Engineer: What surface does this nanobody cover on its target, a DUF2489 domain-containing protein from Paenibacillaceae?

Target sequence: MTDMDQNNIEEAIKVLEDMITERIPIHLGCHLLSAMHHSGNELIWYDFDEYYYDLSDIPLPGEYELWNQEALKIKLKKLEENKESVLSMAKKMLDEIKGL

Starting nanobody: QVQLQESGGGLVQAGDSLRLSCAASGRTLGILIMGWFRQAPGKEREFVAGINLYDGSTHYADFVKGRFTISRDNVKNTVYLQMNSLKPEDTAVYYCAASTRYDGITLESEYDYWGQGTQVTVSS

The predicted pose of the binder on its target:
Amino acid sequence: MTDMDQNNIEEAIKVLEDMITERIPIHLGCHLLSAMHHSGNELIWYDFDEYYYDLSDIPLPGEYELWNQEALKIKLKKLEENKESVLSMAKKMLDEIKGL
Amino acid sequence: QVQLQESGGGLVQAGDSLRLSCAASGRTLGILIMGWFRQAPGKEREFVAGINLYDGSTHYADFVKGRFTISRDNVKNTVYLQMNSLKPEDTAVYYCAASTRYDGITLESEYDYWGQGTQVTVSS
């Protein structure tokens, strides 16, 4: 494996830990994981691609005041409804990476 | 793995303007916040301005009072600090910093990467 593969793993671990501990918004975490190029673990990365696409229409906290507040409530409800699934996948992926 | 390069410092007179630049390079994907701090001789380093690179929100120290503006170039991973109406008390070394955290934008301890600093000197 190249140094780039090891660096991607380290970056992924940080993002996963930040998602799980809520140091970053979970849909930002999905975006960052989707943007990373990975080999060898493609199936679990594709799940984060799907979460990114599904959640990409949800604003980040710094954008909230720019939105109509009723529309925002709908998007944040969608985010909350997906939170458990995203975090469960993040924990599973983190366990698999660390088990290696 | 992230390098920060400041530029644009110098010697100016009170009332003048300066624009500082900070270019980030290396593995920058995980950089979520960039900010400017300053340190005058004998003083603690203090927050000046910060920007969240993903949502665009900005924060300013109270002493800025609308005189400084932080902005970014989305393509170049570069942030700018436009400093207008400079005063002698703005004299300091200005540091660019970057954070892998989404919040804590005003907190020095939350910044992981630091530039070497650029001197700004404002004479009366």
């Amino acid at each position: 494996m190249t140094d780039m593969d090891q660096n991607n793993i380290e970056e992924a671990i940080k993002v996963l830990e930040d998602m799980i501990t809520e140091r970053i918004p979970i849909h930002l975490g999905c975006h960052l994981l989707s943007a990373m190029h990975h080999s060898g673990n493609e199936l679990i990365w594709y799940d984060f691609d799907e979460y990114y696409y599904d959640l990409s229409d949800i604003p980040l906290p710094g954008e909230y005041e720019l939105w109509n507040q009723e529309a925002l409530k709908i998007k944040l409800k969608k985010l909350e409804e997906n939170k458990e699934s995203v975090l469960s996948m993040a924990k599973k992926m983190l366990d698999e990476i660390k088990g290696l | 793995q992230v390098q920060l390069q400041e530029s644009g410092g110098g010697l100016v007179q009170a009332g003048d303007s300066l624009r500082l630049s900070c270019a980030a390079s290396g593995r920058t994907l995980g950089i979520l916040i960039m900010g400017w701090f300053r340190q005058a001789p004998g003083k603690e380093r203090e927050f000046v301005a910060g920007i969240n690179l993903y949502d665009g929100s900005t924060h300013y120290a109270d002493f800025v009072k609308g005189r400084f503006t932080i902005s970014r170039d989305n393509v170049k991973n570069t942030v700018y600090l436009q400093m207008n109406s400079l005063k002698p008390e703005d004299t300091a070394v200005y540091y660019c910093a970057a954070s892998t955290r989404y919040d804590g934008i005003t907190l020095e301890s939350e910044y992981d990467y630091w530039g070497q600093g650029t001197q700004v000197t404002v004479s009366s």

Analyst: A largely hydrophobic patch of helices and loops with a polar rim. Every structure and outcome here is a computational prediction, not an assay result. Numbering is sequential along each chain, with no antibody scheme.

In the binder's CDR1, R27 lies against target N7, hydrogen-bonds to N8 and forms a salt bridge with E11. Binder L29 meets target L32, A35 and M36, while binder L32 touches target L28. CDR2 contributes Y54 and D55, and CDR3 contributes T100, Y102 and R101, the last sitting near the target's like-charged R23. Each candidate is compared with the template, meaning the best design so far.

Engineer: What does T100W do in CDR3?

Analyst: It ranks far lower. The template's T100 rests against target K14 and hydrogen-bonds to it, whereas the tryptophan candidate has no reliable pose. The large indole may be hard to fit beside that lysine.

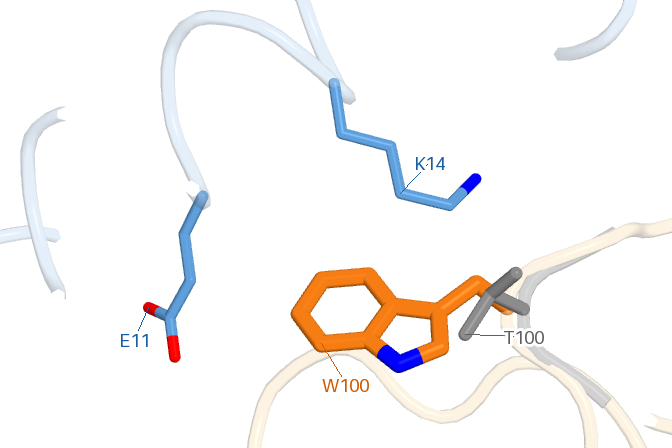
T100W laid onto the template's pose near target E11 and K14, with the old side chain gray, the new one orange and target residues blue. Throughout, dashed lines are the polar contacts of just the one model drawn; the description keeps to bonds found in a majority of the models.

Engineer: And T100N at the same position?

Analyst: This one ranks lower, though by less. Asparagine can form hydrogen bonds, but no dependable pose shows it taking over threonine's contact with target K14. Polarity alone seems insufficient in this template, so T100 stays.

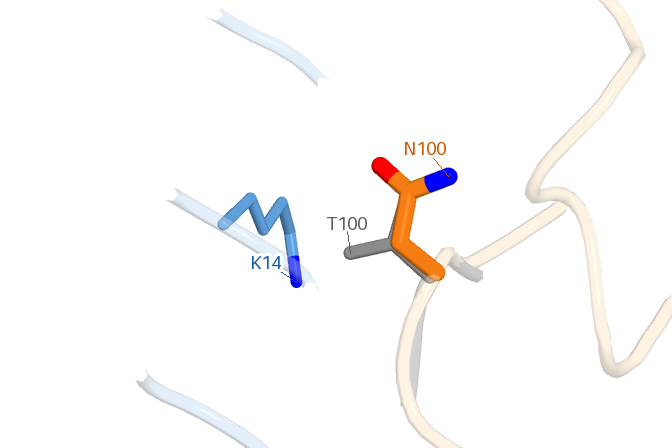
T100N laid onto the template's pose beside target K14.

Engineer: How does the binder's L32F fare in CDR1?

Analyst: It ranks higher and becomes the template. The leucine touches only target L28, while phenylalanine reaches target I24, L28 and L32. The broader ring probably buries more of the hydrophobic patch. Elsewhere, binder T100 loses its original hydrogen bond to K14, and binder R101 no longer sits close to target R23. Easing that repulsion may also contribute.

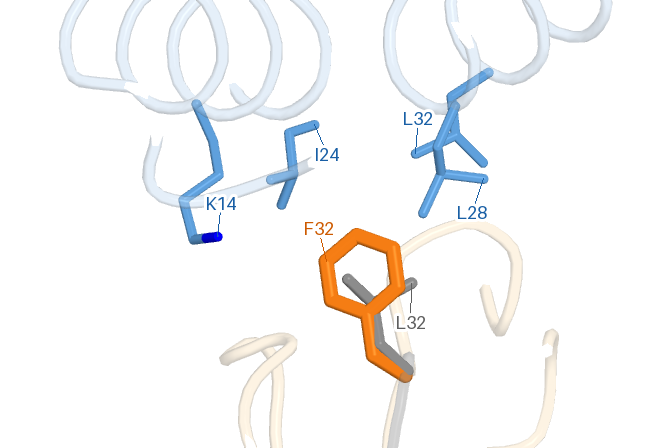
Binder L32F with target K14, I24, L28 and L32.

Engineer: Over in CDR2, what about D55S?

Analyst: The mutation is predicted to destabilize the complex severely. Binder D55 nestles against target L60 and G62 and hydrogen-bonds to the G62 backbone. With serine, the binder cannot be placed with confidence. A shorter, uncharged side chain may be unable to reproduce that bond.

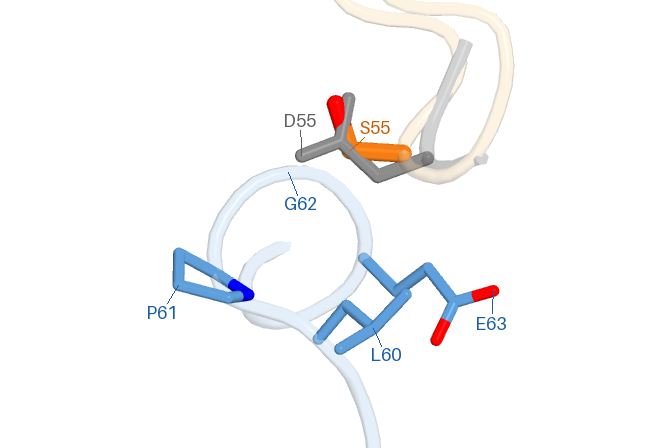
D55S laid onto the template's pose near target L60, P61, G62 and E63.

Engineer: Next door, what happens with Y54K?

Analyst: The candidate ranks far lower. Binder Y54 lies on target L28 and L32, and the lysine version yields no trustworthy pose. It trades a flat ring for a flexible, charged chain, which is probably a poor partner for leucines.

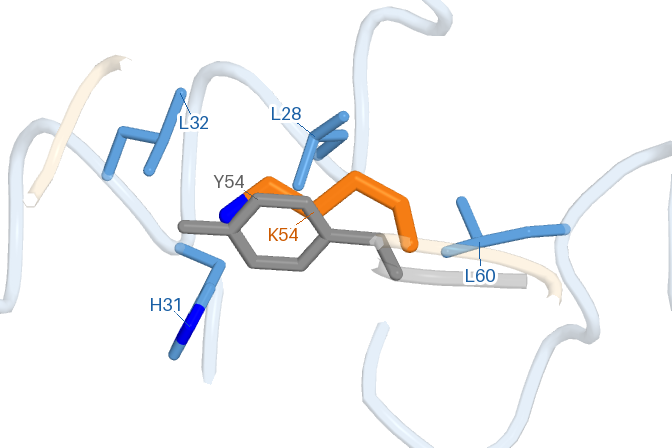
Y54K laid onto the template's pose near target L28, H31, L32 and L60.

Engineer: What is the effect of I105G in CDR3?

Analyst: It is predicted to stabilize the complex, so the template now carries F32 and G105. Neither isoleucine nor glycine touches the target consistently, and the contacts don't explain the gain. Glycine permits backbone angles that isoleucine disfavors and might let the loop settle differently, but that is conjecture.

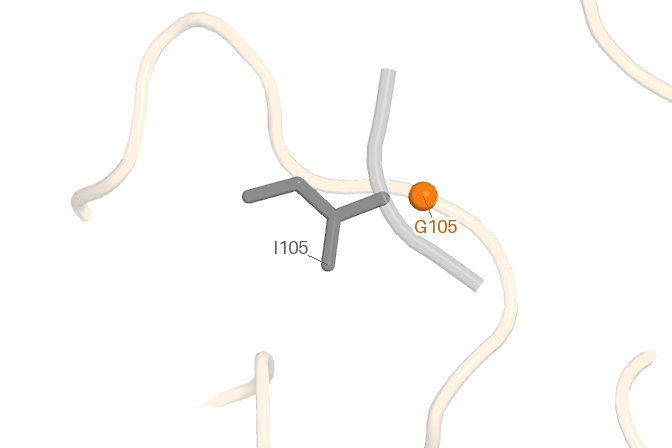
I105G, with no target residue close enough to be drawn.

Engineer: On that template, how does T100D compare?

Analyst: It ranks about level. By now binder T100 holds target K14 through a backbone hydrogen bond. Aspartate keeps that bond and adds some packing against the lysine, but no salt bridge appears despite the opposite charges. A backbone bond needs no particular side chain, which may explain the tolerance. Asparagine is similar in size but belongs to an earlier template, so the comparison says little about charge. The template keeps threonine.

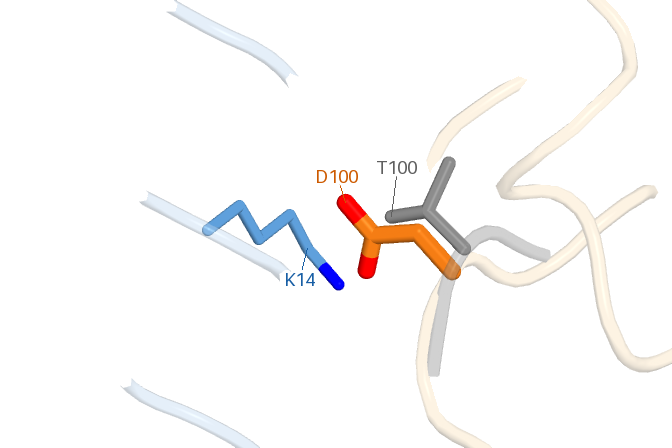
T100D beside target K14.

Engineer: Back in CDR1, what comes of the binder's F32V?

Analyst: A large drop: it ranks far below the template. Phenylalanine spans target I24, L28 and L32, while valine leaves the pose uncertain. Valine, leucine and phenylalanine are all hydrophobic, so their results suggest that this position needs reach and surface area too.

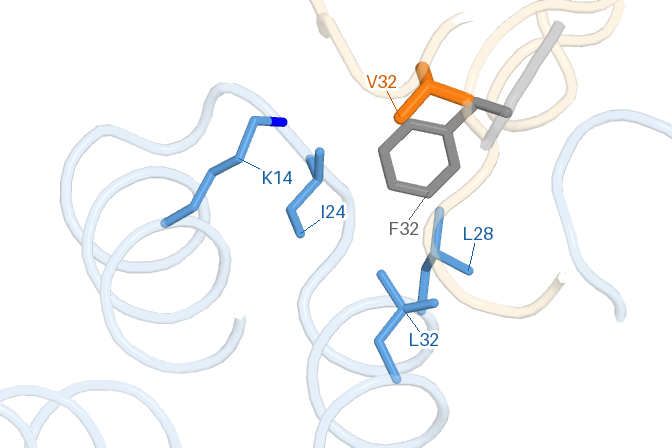
Binder F32V with target K14, I24, L28 and L32.

Engineer: How about D55E?

Analyst: It ranks lower. Glutamate rests on target P61, giving up aspartate's contacts with L60 and G62 and the hydrogen bond to the G62 backbone. The charge is unchanged, so the extra methylene probably puts the carboxylate out of position.

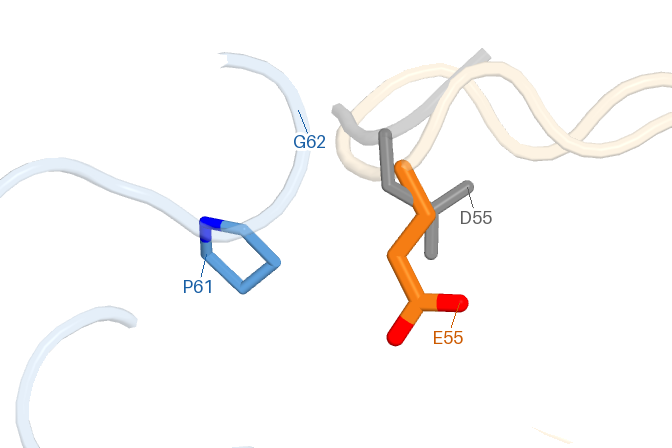
D55E near target P61 and G62, with the old binder laid onto the new pose.

Engineer: Where does Y102A land?

Analyst: Far lower in the ranking. In the template, this CDR3 tyrosine covers target I24, P25 and L28, where a loop meets a helix. No convincing pose emerges with alanine, whose methyl group would presumably leave much of that surface bare.

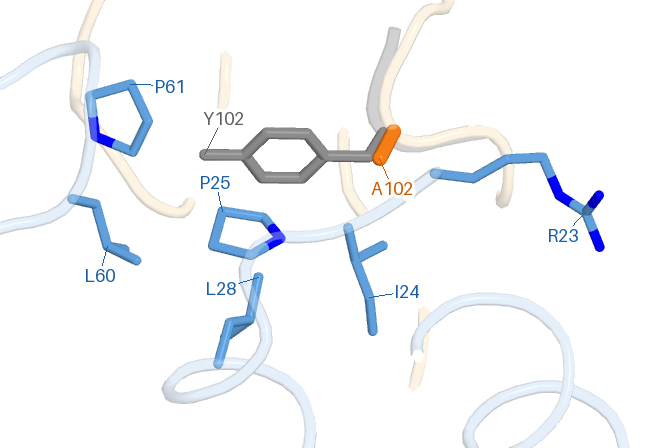
Y102A laid onto the template's pose near target R23, I24, P25, L28, L60 and P61.

Engineer: And if the mutation is D55G?

Analyst: That is predicted to destabilize the complex greatly. Glycine has no side chain to meet target L60 or bond to the G62 backbone, and the binder's placement becomes unreliable. Taken with serine and glutamate, this suggests that the target's loop suits a carboxylate held at aspartate's length.

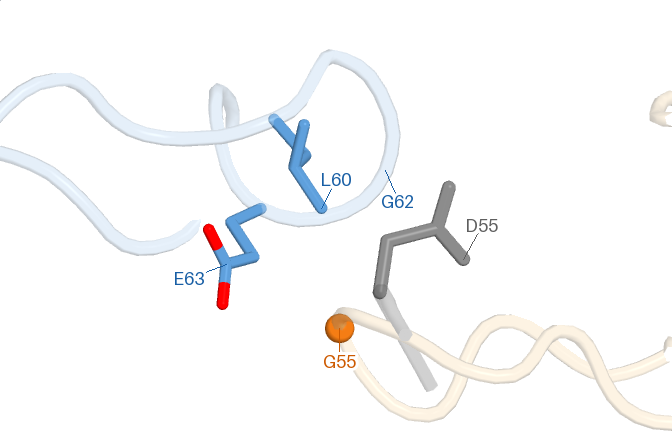
D55G laid onto the template's pose near target L60, G62 and E63.

Engineer: What does Y54A give?

Analyst: Another candidate that ranks far lower. The ring that lies on target L28 and L32 is gone, and no firm pose remains. Alanine brings no charge, so the lysine result need not be about charge alone. Losing the ring's packing could account for both.

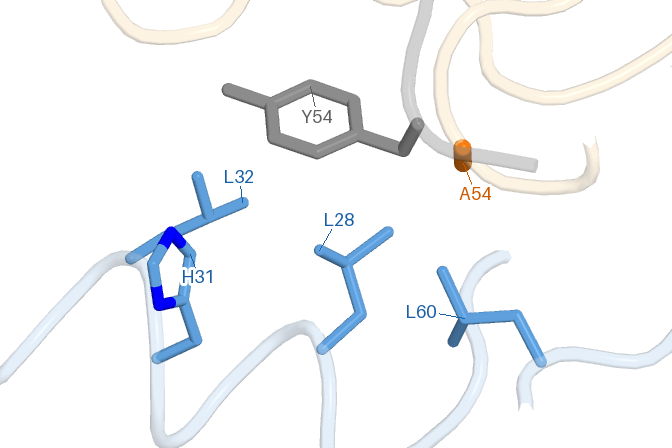
Y54A laid onto the template's pose near target L28, H31, L32 and L60.

Engineer: How is Y102L received?

Analyst: It also ranks far lower. Leucine is hydrophobic, but no well-defined pose shows it replacing tyrosine on target I24, P25 and L28. Aromatic rings often lie snugly against proline, and a shorter, branched side chain may not match that shape.

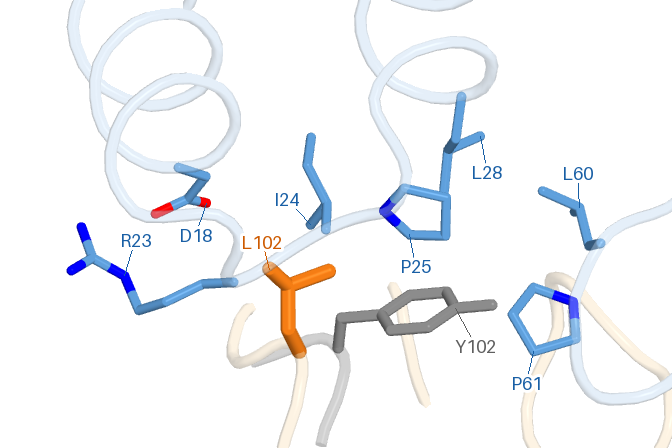
Y102L laid onto the template's pose near target I24, P25, L28 and neighboring residues.

Engineer: What about G30L in CDR1?

Analyst: This candidate ranks higher and takes over as the template. The binder's glycine has no persistent contact with the target, whereas leucine reaches target E11, K14, V15, L32 and M36. It appears to fill unused space between helices. V15, L32 and M36 offer hydrophobic surface, and even charged E11 and K14 have nonpolar stems a leucine can lean on.

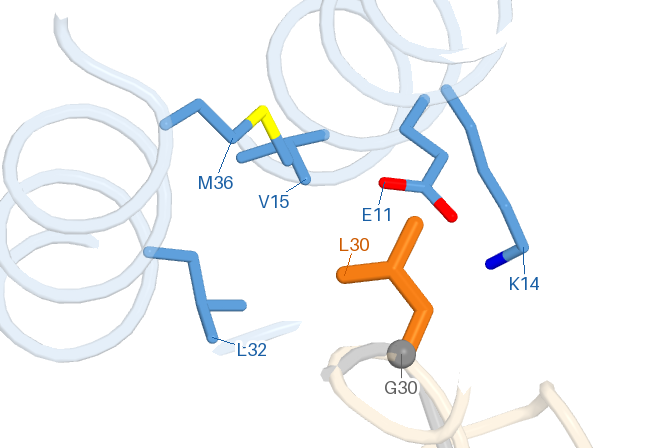
G30L with target E11, K14, V15, L32 and M36.

Engineer: With that in place, what does Y102R do?

Analyst: The prediction is a strongly destabilized complex. Tyrosine still covers target I24, P25 and L28 in the template, but arginine gives no credible pose. It has length without the aromatic ring, and it would bring positive charge near target R23, which may add to the cost.

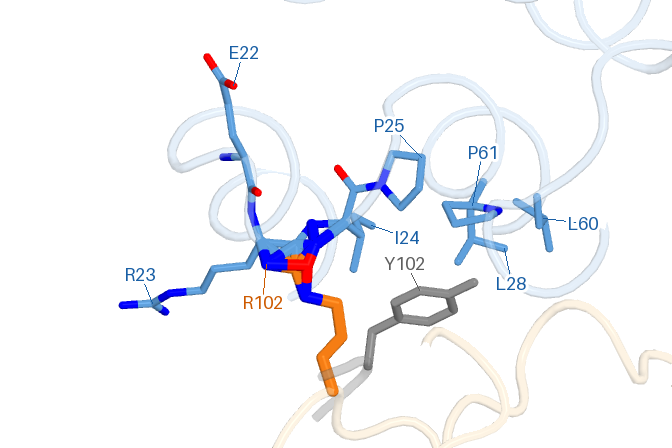
Y102R laid onto the template's pose near target R23, I24, P25, L28 and neighboring residues.

Engineer: And Y102I?

Analyst: It ranks far lower. Isoleucine keeps contact with target I24 but loses P25 and L28. Alanine, leucine, arginine and isoleucine all lack tyrosine's broad ring, which is the likeliest common cause. No other aromatic residue is among the candidates here, so the importance of the hydroxyl remains open.

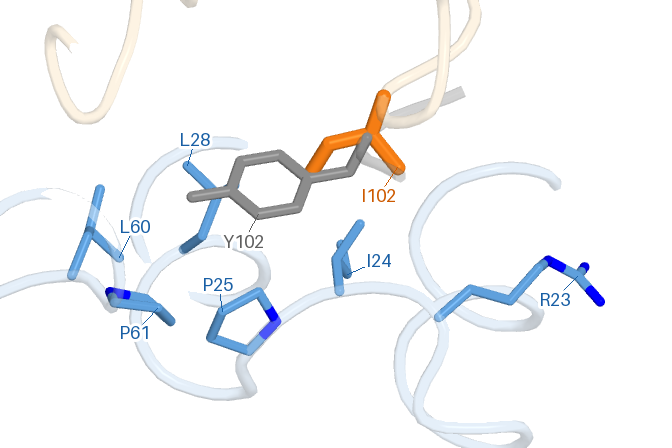
Y102I with target R23, I24, P25, L28, L60 and P61.

Engineer: Which design comes out best overall?

Analyst: The one carrying G30L, L32F and I105G. It ranks far higher than the starting nanobody, and its interface is predicted with confidence.

Final nanobody: QVQLQESGGGLVQAGDSLRLSCAASGRTLLIFIMGWFRQAPGKEREFVAGINLYDGSTHYADFVKGRFTISRDNVKNTVYLQMNSLKPEDTAVYYCAASTRYDGGTLESEYDYWGQGTQVTVSS

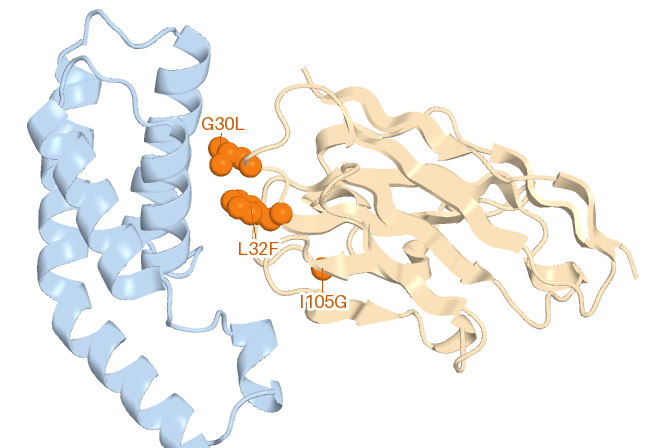
The whole final complex, with the target pale blue, the binder pale orange and the side chains that differ from the start as orange spheres.

Engineer: So what does this target want from a binder?

Analyst: The predictions favor broad coverage of its hydrophobic patch. Aromatic rings at binder positions 32, 54 and 102 surround target L28 and extend to target I24, P25 and L32. Leucine at binder position 30 adds packing around target V15 and M36, beside binder L29.

At the rim, they favor aspartate at binder position 55, bonded to the target's G62 backbone. Binder R27 keeps its links to target N8 and E11, though no candidate tests it or L29. Binder position 100 accepts threonine or aspartate beside target K14, and glycine is preferred to isoleucine at 105 for reasons the contacts leave unclear.

The predictions argue against replacing those rings with smaller aliphatic or positively charged side chains, shortening or lengthening D55, and putting tryptophan or asparagine at 100, at least in the starting design.